# Reshaping a nanobody against a Bifidobacterium phage regulator

The target is a phage transcriptional regulator from Bifidobacterium, or possibly one domain of it.

Target sequence: MREPMNVTATAERSGGWWAVEVPEIPGLFTQARRLDQIDAMVRDAAGMLGREVGTVTVEPRLSEQDERMLAELLDARRQASEAQSHASSLTRATVDALRAQGMTVRDVADIIGVTPQRVSTIANA

Starting nanobody: QWQLVESGGGLVQAGGSLRLSCTASGRTISTYAMGWYRQTAGNEREWVAYILSGGPTKYADSVKGRFTISRDNAKNTVYLQMNSLKPEDTAVYYCAALDGSYFLADHEELYDSWGQGTPVTVSS

Folding the sequences together gives this model.
Amino acid sequence: MREPMNVTATAERSGGWWAVEVPEIPGLFTQARRLDQIDAMVRDAAGMLGREVGTVTVEPRLSEQDERMLAELLDARRQASEAQSHASSLTRATVDALRAQGMTVRDVADIIGVTPQRVSTIANA
Amino acid sequence: QWQLVESGGGLVQAGGSLRLSCTASGRTISTYAMGWYRQTAGNEREWVAYILSGGPTKYADSVKGRFTISRDNAKNTVYLQMNSLKPEDTAVYYCAALDGSYFLADHEELYDSWGQGTPVTVSS
Repeated sequence: MREPMNVTATAERSGGWWAVEVPEIPGLFTQARRLDQIDAMVRDAAGMLGREVGTVTVEPRLSEQDERMLAELLDARRQASEAQSHASSLTRATVDALRAQGMTVRDVADIIGVTPQRVSTIANA
Repeated sequence: QWQLVESGGGLVQAGGSLRLSCTASGRTISTYAMGWYRQTAGNEREWVAYILSGGPTKYADSVKGRFTISRDNAKNTVYLQMNSLKPEDTAVYYCAALDGSYFLADHEELYDSWGQGTPVTVSS
């Protein structure tokens, strides 16, 4: 009876190739030219061992410097996304509050610095 | 149908260096994963290093930083450069070939060919 197992494929750069290891299957090593080939390469190697593989999670291992650069990029993107969501929430709340006071769509747009169409879209959503 | 022949073994003082060679005949090594194993008396063989057909390499922790595996497909030969040798490195060294783009260190039964071995003795 075969039980599919979910595995991790750790990949390190080696001379124009990705050197691939699978911690859940010690002793299994393979290679790929591109990250998108790693799933198939792992399944092929595991198949030689009679192992059915479920999900293959590919984890590229970069240098410490490149990992720090990537982490900084992803954190900056996360902060920008959160700031955008916060601004959207505040914009809606402001439109709602000013409209409830009886201000026209045009006046609200002038006050918050957007088009009247944008104010109408927010108010109708 | 493969023949793998190891050479370059011998007696060396601790701290010294040796270069082992493994030359194949019968088939070309260009699409094979190639590896080195070693065996001491009364023990099972242990893997030492491998090199995949594309070039990726890996080493056992006990030899990392001291041993280097390389391949020369034009000469149909794989090398093991052994530096900073220790008495613990004393063993018979075997070359092995596995057809495929992978290496299966814990599954020696799947290998296509093994060499006869070349003894290495590291004296203190």

The site combines target strands bearing W17, A19, E21 and L28 through Q31, the adjoining loop residue G27, and a helix presenting M41, A45, M48 and L49. The nanobody approaches with CDR2 and CDR3. Numbering is sequential along each chain.

All structures and outcomes are computed rather than measured, each effect coming from a comparison of scores for predicted interfaces. Every variant makes substitutions in the template, the best nanobody so far.

## S53L + G54Y

In CDR2, S53 hydrogen-bonds to target Q31, and the G54 backbone bonds to target W17 and Q31. Predicted binding is greatly reduced, and the complex cannot be placed reliably. Two bulky side chains may crowd a loop that relies on close polar contacts.

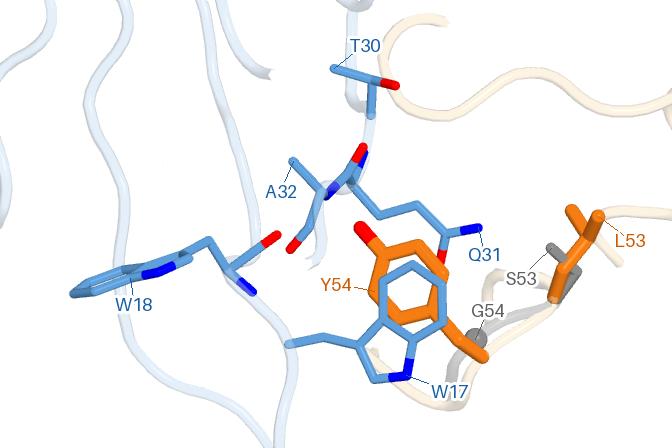
G54Y and S53L overlaid on the earlier pose near target W17 and Q31, with old side chains gray, new ones orange and target residues blue. Each close-up shows one of several predicted models, with close polar atoms joined by dashes; the discussion ignores those that don't recur across predictions.

## Y102I + H107A

In CDR3, Y102 lies against target T30, A45 and M48, and H107 meets target L49. The variant is inferior by the score. I102 loses T30 and A107 only grazes L49. Thinner packing probably outweighs the contacts gained elsewhere.

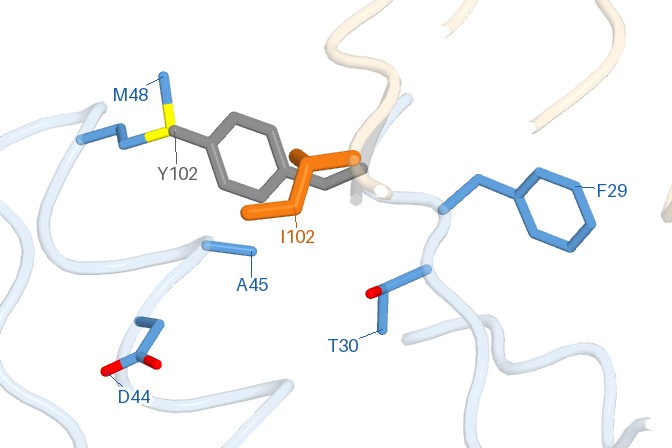
Y102I beside target T30, A45 and M48.

## S53G + F103R + L104F

S53 bonds to target Q31. In CDR3, F103 rests on target F29 and pairs with its backbone, while L104 touches target L28 and L49. Predicted binding falls sharply, with no dependable pose. Putting a charge on a hydrophobic patch is a plausible cause, though any of the three could contribute.

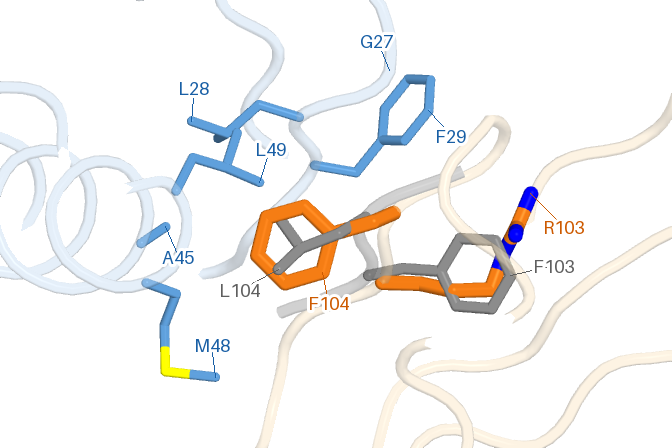
L104F and F103R near target L28, F29 and L49.

## P56L + L104Y

P56 in CDR2 covers target S14, W17 and A19, and L104 contacts target L28 and L49. Predicted binding is reduced. Y104 reaches more of the helix and bonds to the target A45 backbone, but L56 keeps only A19, and binder G54 loses its bond to target Q31. Proline may help shape CDR2.

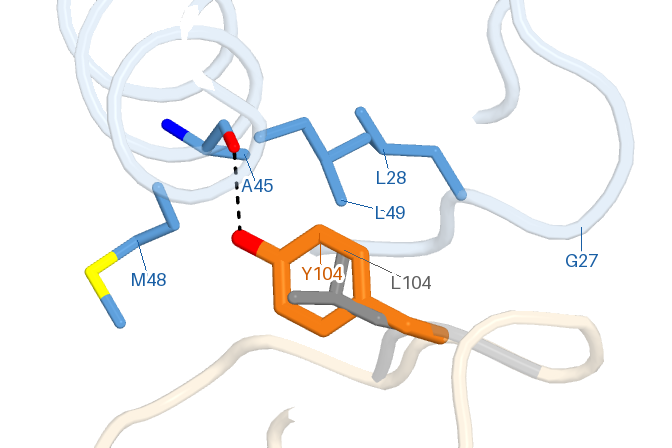
L104Y among target L28, A45, M48 and L49.

## S53T + S101H

S53 bonds to target Q31, and S101 in CDR3 makes a backbone hydrogen bond to target T30. Predicted binding is improved, and this becomes the template. Both bonds survive, while H101 adds bonds to target T30 and D44 and packs against M41 and D44. Histidine's polar ring likely helps, although threonine's share is not isolated.

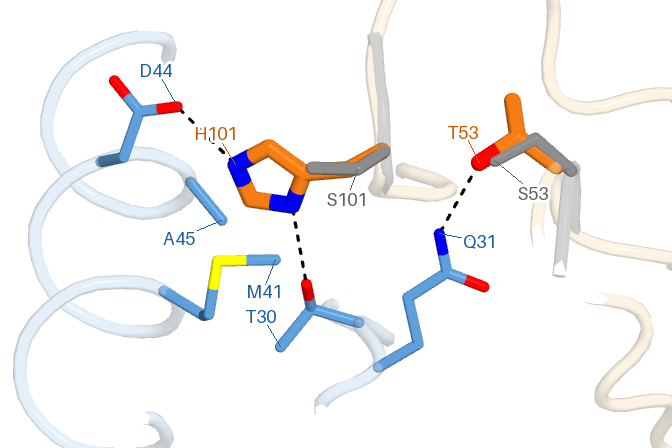
S101H and S53T with target T30, Q31, M41 and D44.

## L52F + Y102V

L52 in CDR2 touches target T30 and Q31; Y102 touches target T30, A45 and M48. Predicted binding is essentially unchanged, so the template stays. F52 extends to target A19, V20 and F29, while V102 gives up T30. Binder T53 gains contacts with target W17 and Q31 as G54 loses its bonds to them. Gains and losses seem to cancel.

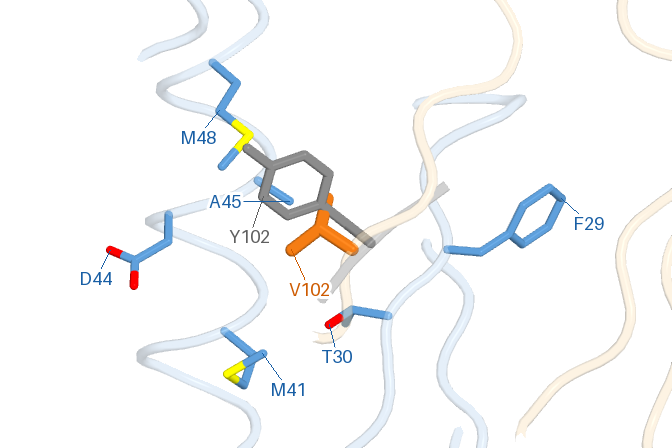
Y102V near target T30, A45 and M48.

## L52F + Y102V + E108P

The same pair returns with a substitution at E108, a CDR3 residue without lasting target contact. This variant is superior by the score, and all three substitutions are carried forward. P108 makes no lasting contact either, and the interface rearranges much as before, with V102 now touching only target A45. Comparison with the preceding variant credits E108P in this background. Contacts do not explain the gain; proline may stiffen the loop.

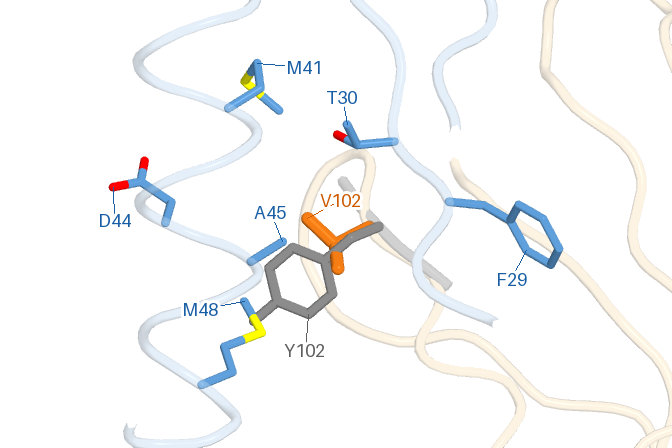
Y102V with target T30, M41, A45 and M48.

## F52V + H101L + V102H

F52 spans target A19, V20 and F29 through Q31. H101 now packs against target W17, Q31 and M41 and bonds to T30 and Q31, while V102 touches target A45. Predicted binding is reduced. V52 retains only Q31, and L101 makes no hydrogen bonds. New bonds from H102 to target T30 and D44 apparently cannot compensate.

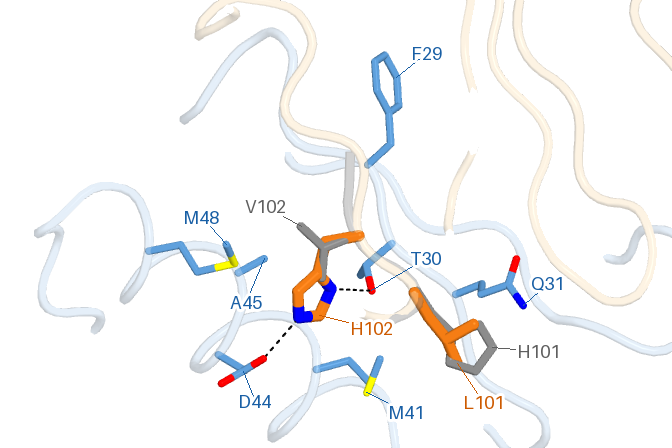
V102H and H101L beside target T30, Q31, M41 and D44.

## D99R + H101S + V102Y

D99 in CDR3 grazes target M48, H101 bonds to target T30 and Q31, and V102 meets target A45. By the score, the result is far inferior. Y102 regains target T30 and M48, but S101 keeps only its backbone bond to T30, and R99 finds no stable partner. Losing histidine's contacts may be costly, as may the charge reversal.

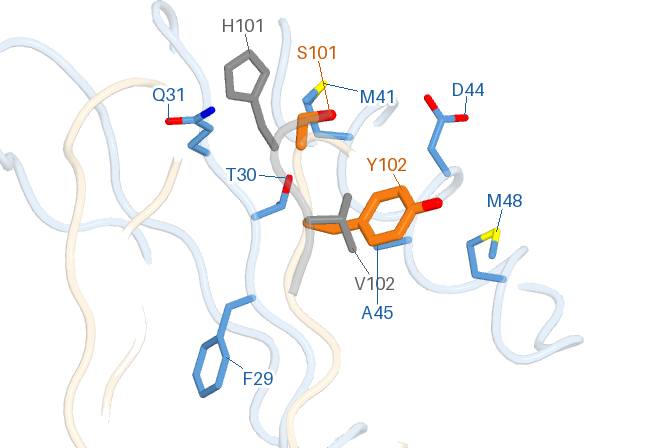
H101S and V102Y near target T30, Q31, A45 and M48.

## G54D + H107R

The G54 backbone now bonds to target S14, and H107 rests on target L49. Predicted binding is greatly reduced. Yet both contacts persist, D54 adds packing around target S14, G15 and W17 and a bond to the G16 backbone, and R107 bonds to the target M48 backbone. Contacts do not account for the loss; partly buried charges or a strained loop might.

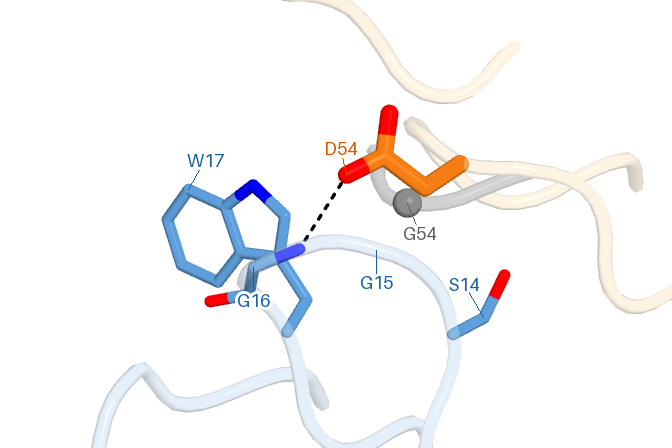
G54D against target S14, G15, G16 and W17.

## Y50I + L98E

Y50 in CDR2 contacts target F29, and L98 in CDR3 contacts target M48. Predicted binding is improved, and both substitutions enter the template. I50 still meets F29, while E98 leaves M48 and just brushes target Q31. Binder K58 and A105 gain packing against target E21 and F29 respectively, suggesting a closer fit along the strands. Neither substitution is tested alone.

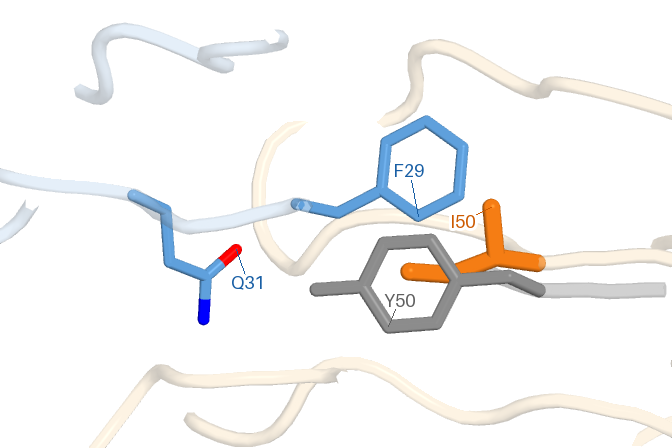
Y50I beside target F29 and Q31.

## K58R + H101E + F103S

K58 in CDR2 forms a salt bridge with target E21, H101 bonds to target T30 and Q31, and F103 lies on target F29. The variant is far inferior by the score, and its placement is uncertain. Stripping two rings from the interface is a likely cause. As with F103R, removal of the aromatic ring accompanies loss of a reliable pose.

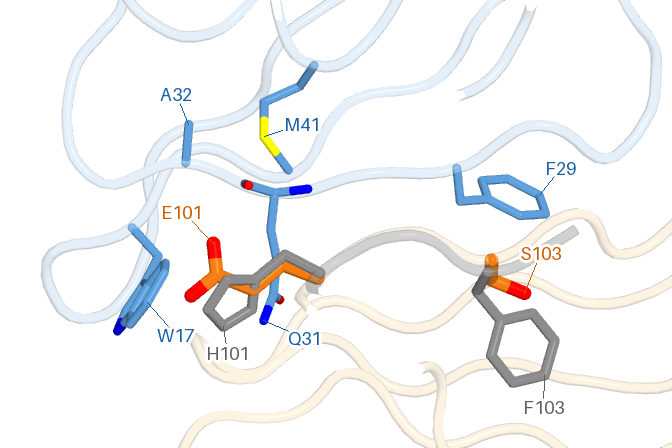
H101E and F103S near target W17, F29 and Q31.

## G100A + F103Y

G100 in CDR3 skims target M41, and F103 engages target F29 through ring and backbone. Here predicted binding is reduced. The contacts stay the same and offer no explanation. The added hydroxyl may suit this hydrophobic spot poorly, or alanine may restrict the loop.

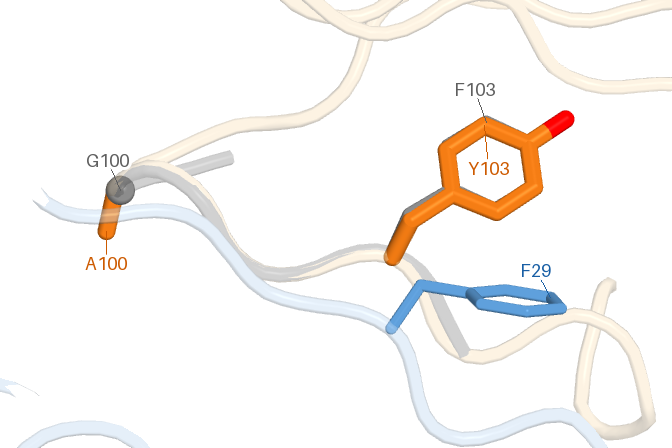
F103Y and G100A with target F29.

## Y32L + T53W

Y32 in CDR1 lightly touches target Q31, while T53 packs against target W17 and bonds to Q31 through backbone and side chain. A large reduction in predicted binding follows. L32 has no persistent contact, and W53 keeps W17 but loses the Q31 bonds. Tryptophan probably fits poorly where a small hydroxyl-bearing residue sat.

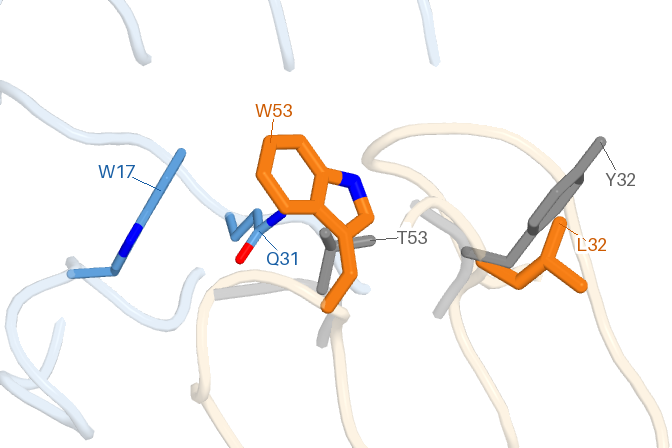
T53W and Y32L near target W17 and Q31, with the old binder overlaid on the new pose.

## F52L + H101S

Both substitutions restore starting residues. F52 covers target A19, F29 and Q31, and H101 engages target W17, T30 and Q31. The variant is far inferior by the score. L52 touches only target T30 and Q31, S101 loses W17 and the Q31 bonds, and CDR2 returns toward its original contacts. The two rings may jointly support the template's fit.

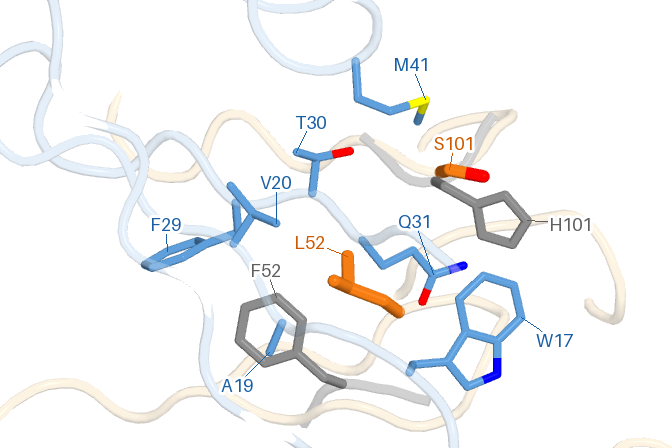
H101S and F52L among target W17, A19, F29, T30 and Q31.

## What this target wants

The best design carries Y50I + L52F + S53T + L98E + S101H + Y102V + E108P. Its predicted binding is greatly improved over the start, and its interface is modelled with confidence.

Final nanobody: QWQLVESGGGLVQAGGSLRLSCTASGRTISTYAMGWYRQTAGNEREWVAIIFTGGPTKYADSVKGRFTISRDNAKNTVYLQMNSLKPEDTAVYYCAAEDGHVFLADHPELYDSWGQGTPVTVSS

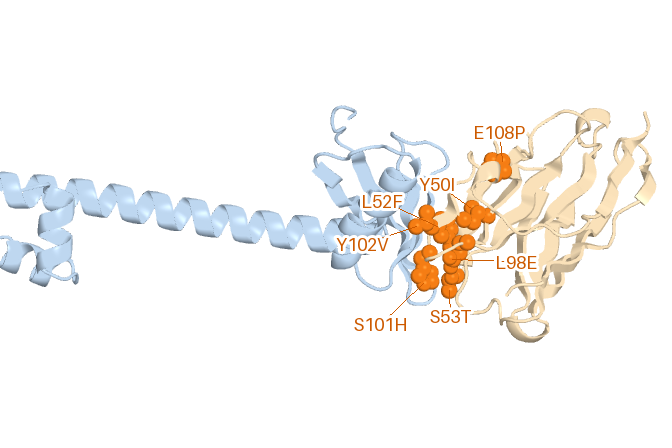
The final complex, with the target pale blue, the binder pale orange and side chains that differ from the start as orange spheres.

The predictions favor a CDR3 that pairs with the target backbone: binder H101 with Q31, F103 with F29, and A105 with G27. Position 101 appears to suit a ring that both packs and hydrogen-bonds. Target F29 draws a hydrophobic cluster of binder W47, I50, F52, F103 and A105, while binder V102, L104 and H107 cover the helix at target A45, M48 and L49.

In CDR2, the favored pattern is a small hydroxyl-bearing residue at 53, glycine at 54, proline at 56, and lysine at 58 opposite target E21. Proline at binder position 108 helps the score without lasting contact.

The predictions disfavor bulk at binder positions 53 and 54, charge at 54 or 107, and replacement of H101 or F103. These substitutions all come in combinations, so each warning is an inference. Extra contacts alone do not ensure improved predicted binding.